Interviewer: The target is mitochondrial single-stranded DNA-binding protein: MFRRPVLQVFRQFVRQESEVASSLVLERSLNRVQLLGRVGQDPVMRQVEGKNPVTIFSLATNEMWRSGDNEAYQMGDVSQKTTWHRISVFRPGLRDVAYQYVKKGARIFVEGKVDYGEYMDKNNVRRQATTIIADNIIFLSDQAREKPLNG

The starting minibinder is: GPLPFGPNGPPQMFTFSEDGKDPKALPMPRFPQKELEEFKGKSLDELLELMRTTEDREELMKIAQAFLEKNEEEDSAESILEFIRIVKEKFQ

The predicted pose of the binder on its target:
Amino acid sequence: MFRRPVLQVFRQFVRQESEVASSLVLERSLNRVQLLGRVGQDPVMRQVEGKNPVTIFSLATNEMWRSGDNEAYQMGDVSQKTTWHRISVFRPGLRDVAYQYVKKGARIFVEGKVDYGEYMDKNNVRRQATTIIADNIIFLSDQAREKPLNG
Amino acid sequence: GPLPFGPNGPPQMFTFSEDGKDPKALPMPRFPQKELEEFKGKSLDELLELMRTTEDREELMKIAQAFLEKNEEEDSAESILEFIRIVKEKFQ
Repeated sequence: MFRRPVLQVFRQFVRQESEVASSLVLERSLNRVQLLGRVGQDPVMRQVEGKNPVTIFSLATNEMWRSGDNEAYQMGDVSQKTTWHRISVFRPGLRDVAYQYVKKGARIFVEGKVDYGEYMDKNNVRRQATTIIADNIIFLSDQAREKPLNG
Repeated sequence: GPLPFGPNGPPQMFTFSEDGKDPKALPMPRFPQKELEEFKGKSLDELLELMRTTEDREELMKIAQAFLEKNEEEDSAESILEFIRIVKEKFQ
């Protein structure tokens, strides 16, 4: 036994206590997604028999990255990637607000949780459908239209 | 006014819900530009700081409108994310 093990255990114990404190926070699990983007389509409302209705729309986010061997949108060394997120709104008040006020081209902030769900398509084939179940929407602008003139 | 708005009017500037409660829409009224004059010369950062220190809700809404109008031209992602954070603190 080397004398270093005593000091190692003490340092490890201190780190372990800190990690336990962090672990206690993480034990309550966190599933949170925040998206800032542009609405891709006007919302639709759908209802599955025996389930609550849902408002659904798409949200686009863009990111830029430098070069690579990808399917780049060429501007020399820079490429652009657009990711489309499916947004689902189940909460009754927010669902109706989203259906009424979310418009194609609007810039919105969406907050919620990710759901790795599945559904049966019209041919009864099981399909994967990842969706963001929104619990908060902040409307920032509707720049798909021209800015209102100052009155 | 200079531009007519139909029955749907201009969209709400922002909407959010309270935690654990039914969602609320918080319509943001459109203030005339002369009520925004004192904010026109301020930077995005200055407007954000005013939002952090302003407690009067009507004044807060004016500053928020001025911020959003200025950010539409500057399109600063960092500034808009900070704006969202402040809105969540002040209106929830």

Every structure and outcome here is predicted rather than measured.

What happens with K21E+R30Y?

Designer: Binder loop residue K21 grazes target R91, while R30 has no steady partner. The variant underperforms the start in silico. It cannot be placed confidently, so contacts offer no explanation, and the start remains the running best.

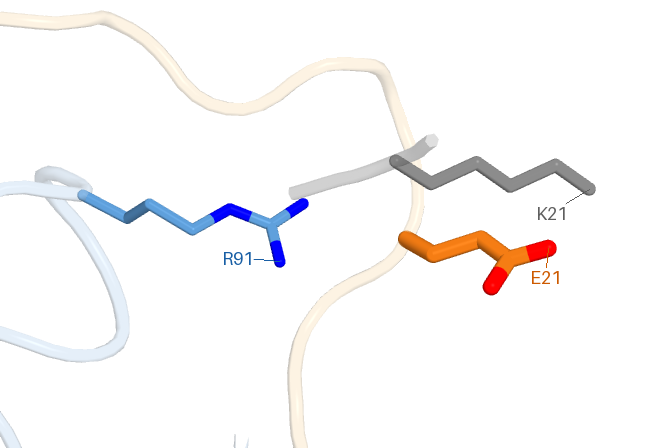
K21E overlaid on the earlier pose near target R91, with the old side chain gray, the new orange and target residues blue. The close-ups each come from a single predicted structure, whose polar contacts are dashed; the discussion ignores those that don't recur across predictions.

Interviewer: And M13I+F83Y?

Designer: Loop residue M13 brushes target F139, and F83, in helix 4, rests against target L140. This pair far outperforms the start in silico and becomes the running best. In a shifted pose, I13 meets target Y101 and F139, Y83 keeps L140, and binder A25 and V87 gain target V97 and I138. Broader hydrophobic contact may explain it, though neither edit is isolated.

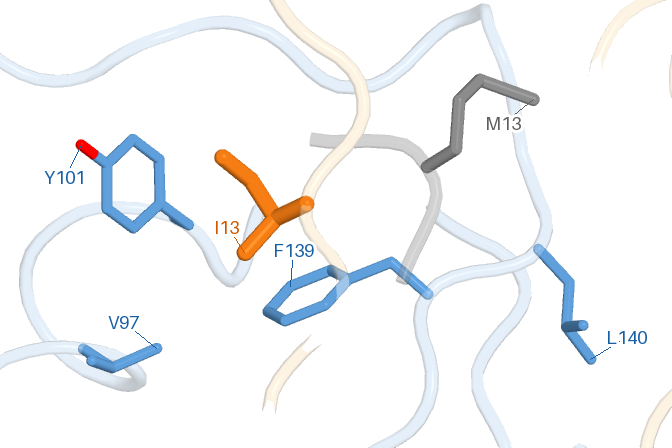
M13I with target V97, Y101, F139 and L140.

Interviewer: What about T15L+K88Y?

Designer: T15, in strand 1, hydrogen-bonds to the backbone of target I137. K88, in helix 4, forms a salt bridge with target E111 and touches I138. The variant underperforms the running best in silico. L15 finds target L94, and Y88 meets target F109 and N136 while hydrogen-bonding to E111. These contacts probably cannot repay the lost backbone bond and charge pairing.

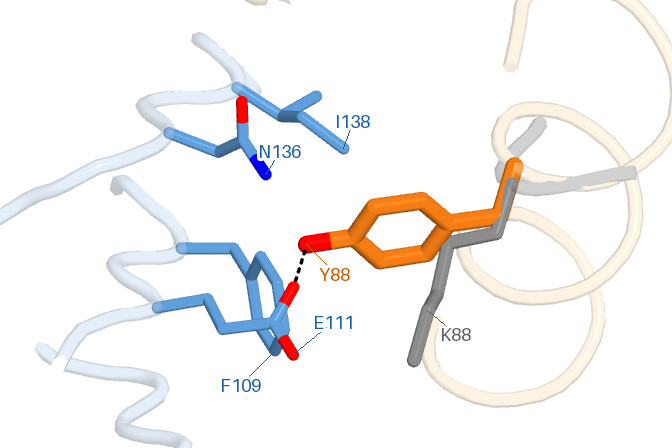
K88Y with target F109, E111, N136 and I138, the old binder overlaid on the new pose.

Interviewer: How does P10F+L68F fare?

Designer: Loop residue P10 skims target D142, and L68, in helix 3, sits against target L140. In silico, the pair underperforms badly, with no reliable placement. A rigid ring may crowd L140, or losing proline may loosen the loop.

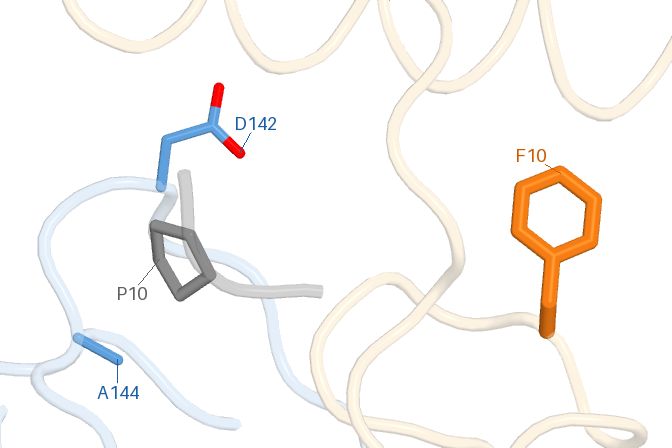
P10F overlaid on the earlier pose near target D142 and A144.

Interviewer: And P23L+A25Y?

Designer: Loop residue P23 lightly touches target G93 and L94, while A25, in strand 2, contacts target V97. This trial underperforms in silico. L23 settles against G93, Y25 has no stable partner, and binder V87 and K88 lose target I138. Tyrosine may be too large for alanine's place.

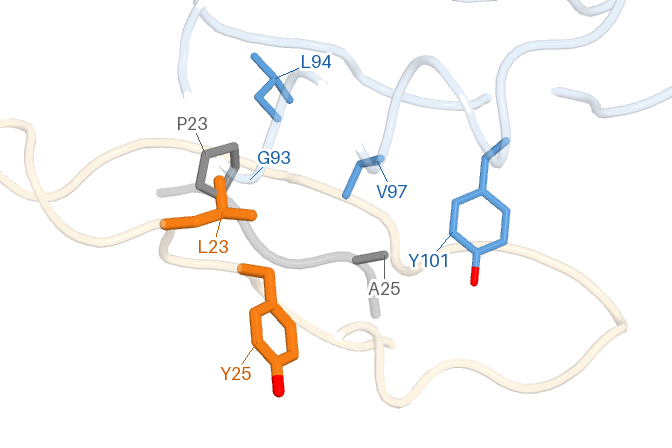
P23L+A25Y with target G93, L94, V97 and Y101.

Interviewer: What does E72D+K88H do?

Designer: E72, in helix 3, hydrogen-bonds to the backbone of target D142, and K88 pairs with target E111. The variant heavily underperforms in silico, and its pose is uncertain. Aspartate is shorter than glutamate, and histidine is shorter than lysine and mostly neutral, so both polar links may suffer.

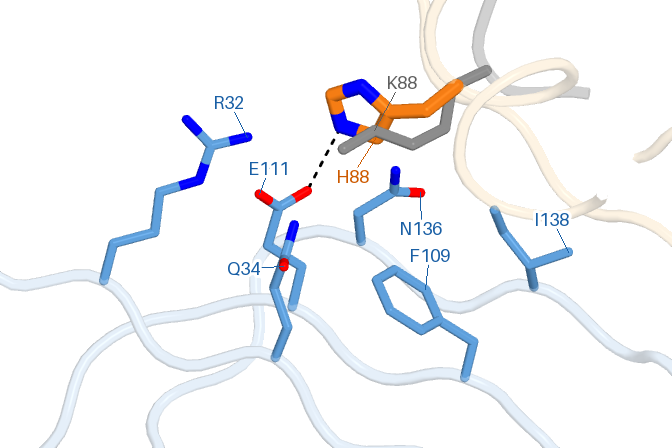
K88H with target residues including F109, E111 and I138.

Interviewer: And F5W+I84M?

Designer: Loop residue F5 has no lasting contact, while I84, in helix 4, lies against target F109 and L140. The pair underperforms in silico by a wide margin. No dependable pose emerges. Flexible methionine may fit that patch less well than branched isoleucine, though the tryptophan could also be responsible.

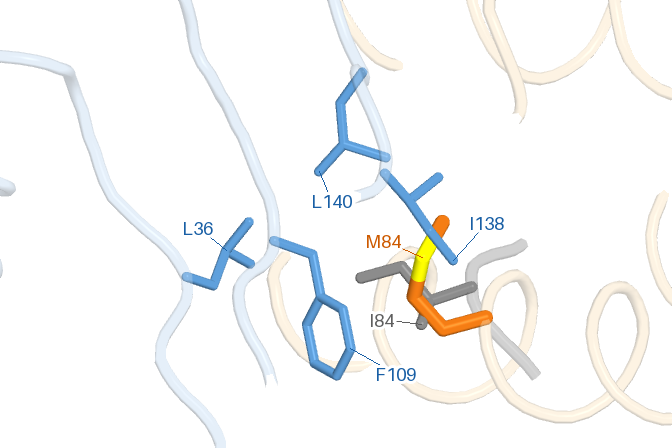
I84M with target L36, F109, I138 and L140.

Interviewer: What about I13M+S17K?

Designer: Both are binder loop positions: I13 contacts target Y101 and F139, and S17 grazes target R91. This outperforms the running best in silico and replaces it. Neither new residue holds a steady contact, but the pose shifts and binder M28 gains target F139, L140 and S141, suggesting an indirect benefit. Position 13 is methionine again, so isoleucine there is dispensable.

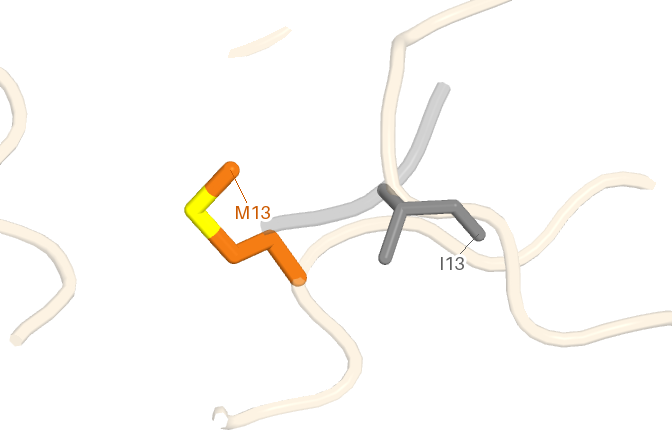
I13M, with the old binder overlaid on the new pose.

Interviewer: How about P27W+L68M?

Designer: Loop residue P27 nestles against target Y101 and F139, and L68 against target L140. In silico, the variant greatly underperforms. Both replacements keep those partners, but binder M28 loses F139 and V87 loses target I138. The larger or longer side chains may push their neighbours out of position.

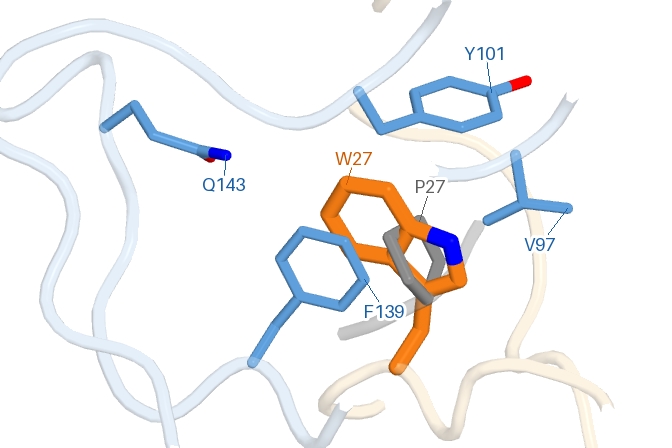
P27W with target V97, Y101, F139 and Q143.

Interviewer: And F5I+A77L?

Designer: Neither F5 nor A77, in helix 4, touches the target consistently. The pair outperforms the running best in silico, and both edits carry forward. With the pose shifted, I5 lies against target R91 and L77 just reaches target L36. Isoleucine may suit the nonpolar stretch of arginine's side chain, but either edit could supply the gain.

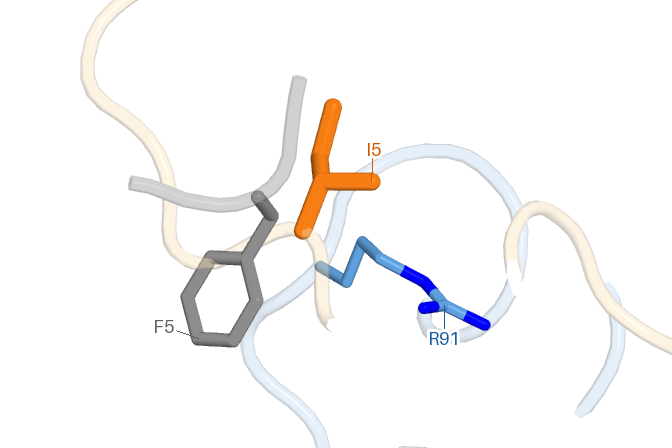
F5I with target R91, the old binder overlaid on the new pose.

Interviewer: What happens with I5Y+Y83L?

Designer: I5 contacts target R91, and Y83 covers target L140. This underperforms sharply in silico. Y5 has no steady partner, L83 only brushes L140, and binder P27 and M28 both lose target F139. Position 83 may need an aromatic ring's reach, while position 5 may prefer an aliphatic side chain.

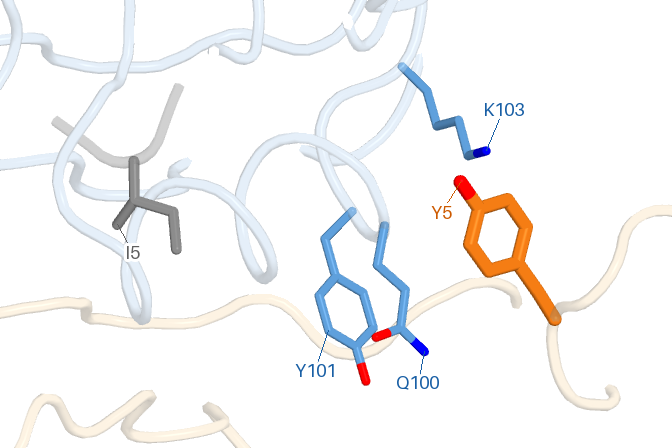
I5Y with target Q100, Y101 and K103, the old binder overlaid on the new pose.

Interviewer: And E72K+I84M?

Designer: E72 now hydrogen-bonds to target S141, and I84 still spans target F109 and L140. The variant far underperforms in silico and has no trustworthy pose. Reversing the charge may disrupt that hydrogen bond. I84M has now appeared in two large losses, which is suggestive, although it comes paired each time.

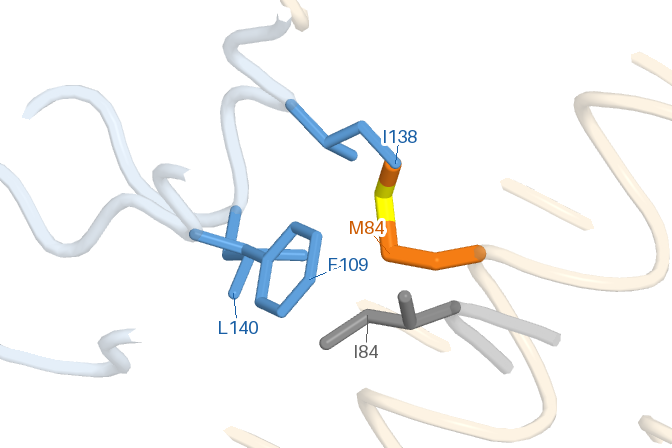
I84M overlaid on the earlier pose with target F109, I138 and L140.

Interviewer: What about L3I+P27E?

Designer: Loop residue L3 has no regular partner, while P27 touches target Y101 and F139. In silico, this trial underperforms. I3 reaches target Q100 and E27 hydrogen-bonds to Y101, but binder M28 loses target F139, L140 and S141. Proline's rigidity may help hold M28 in place.

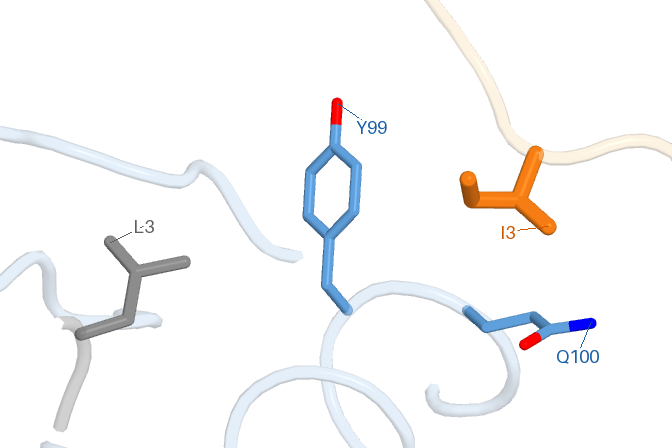
L3I with target Y99 and Q100, the old binder overlaid on the new pose.

Interviewer: How does P10N+P11F do?

Designer: In this binder loop, P10 now skims target R91 and P11 rests on target L94. The pair underperforms in silico. Neither replacement keeps a steady contact, and binder M28 again leaves target F139, L140 and S141. Removing both prolines probably makes the loop more flexible.

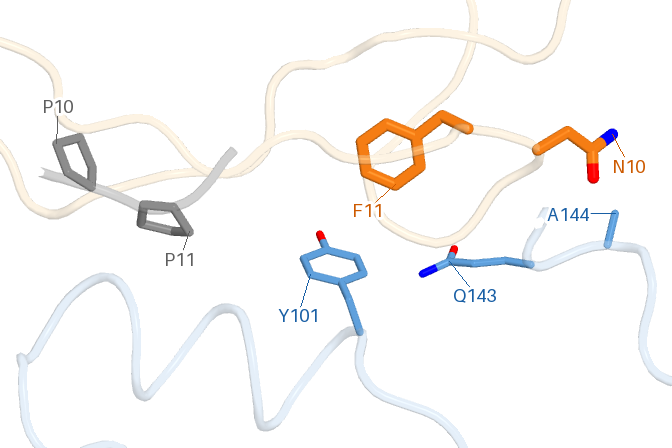
P10N+P11F with target Y101, Q143 and A144, the old binder overlaid on the new pose.

Interviewer: And P4S+M28F?

Designer: Loop residue P4 makes no stable contact, whereas M28 lies along target F139 through D142. The result underperforms the running best in silico. S4 stays unengaged, F28 retains only F139, and binder E72 loses its bond to target S141. A stiff ring seems less able than methionine to follow that stretch.

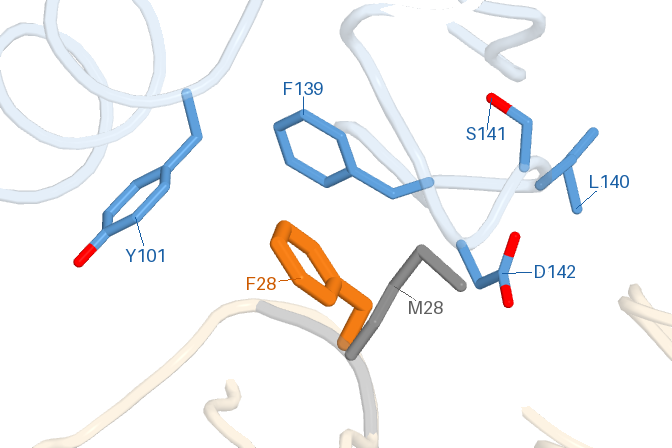
M28F with target Y101, F139, L140, S141 and D142.

Interviewer: What does I84V+V87L do?

Designer: In helix 4, I84 contacts target F109 and L140, and V87 now only grazes target I138. The variant underperforms severely in silico. V84 keeps F109 alone, and L87 gains nothing. Binder K21 and L26 find new contacts in the shifted pose, but P27 loses target Y101 and F139. Valine may be too short to reach L140.

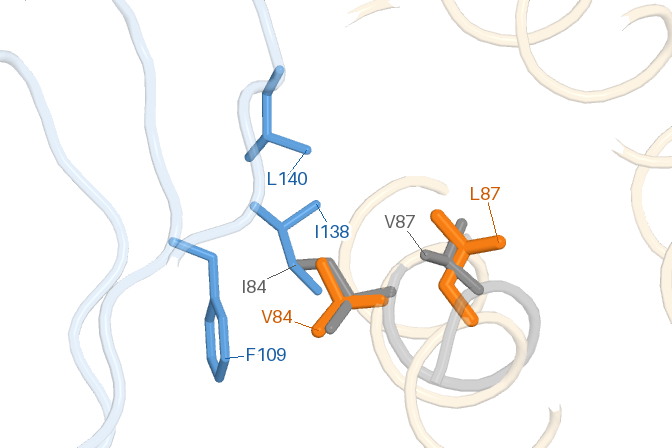
I84V+V87L with target F109, I138 and L140.

Interviewer: And P11L+A25L?

Designer: P11 sits on target L94, and A25 lightly touches target Y101. This pair underperforms in silico. L25 gains target L94 and V97, and L11 brushes target F139, but binder P27 loses Y101 and F139, and M28 loses F139. The new packing apparently displaces more valuable contacts.

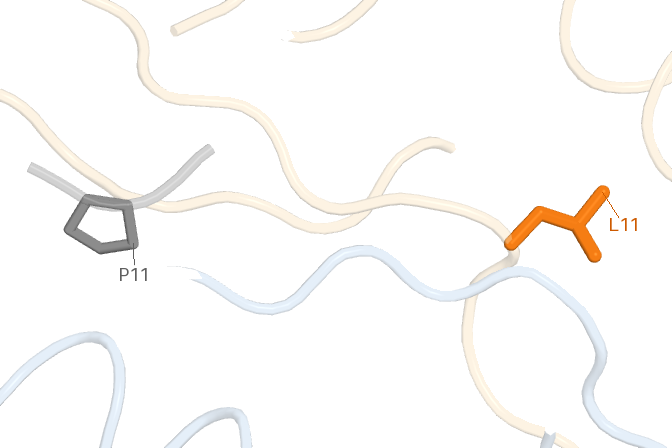
P11L, with the old binder overlaid on the new pose.

Interviewer: Which design is best overall?

Designer: The one carrying F5I+S17K+A77L+F83Y, which far outperforms the start in silico and has a confidently predicted interface: GPLPIGPNGPPQMFTFKEDGKDPKALPMPRFPQKELEEFKGKSLDELLELMRTTEDREELMKIAQAFLEKNEEEDSLESILEYIRIVKEKFQ

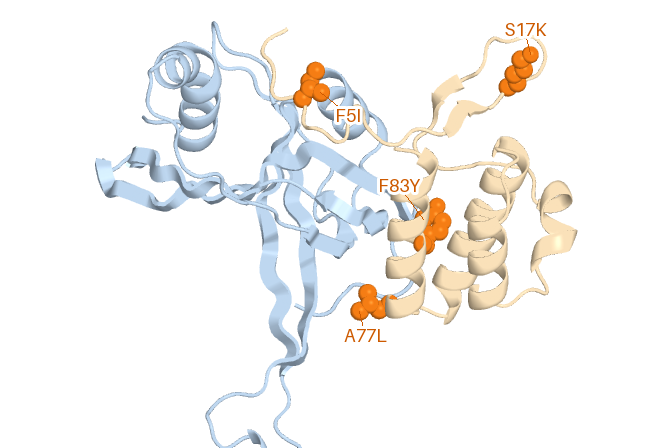
The final complex, with the target pale blue, the binder pale orange and side chains that differ from the start as orange spheres.

Interviewer: What does this target want from a binder?

Designer: The predictions favor closely fitted hydrophobic contact around target L140: leucine at binder position 68, isoleucine at 80, an aromatic ring at 83, and isoleucine at 84, which also reaches target F109. In the binder's loops, they favor compact P27 against target Y101 and F139, flexible M28 along target F139 through D142, P11 on target L94, and aliphatic I5 beside target R91.

Polar links surround that patch. Binder K88 pairs with target E111, binder D75 with target R107 and R145, and binder R30 with target D142, while binder E72 hydrogen-bonds to target S141.

Because the edits come in pairs, single-position preferences remain inferences. Still, the predictions argue against reshaping binder L68 or I84, shortening or changing the charge of E72 or K88, replacing the interface prolines, and gaining peripheral contacts at the cost of pulling P27 and M28 away from target F139.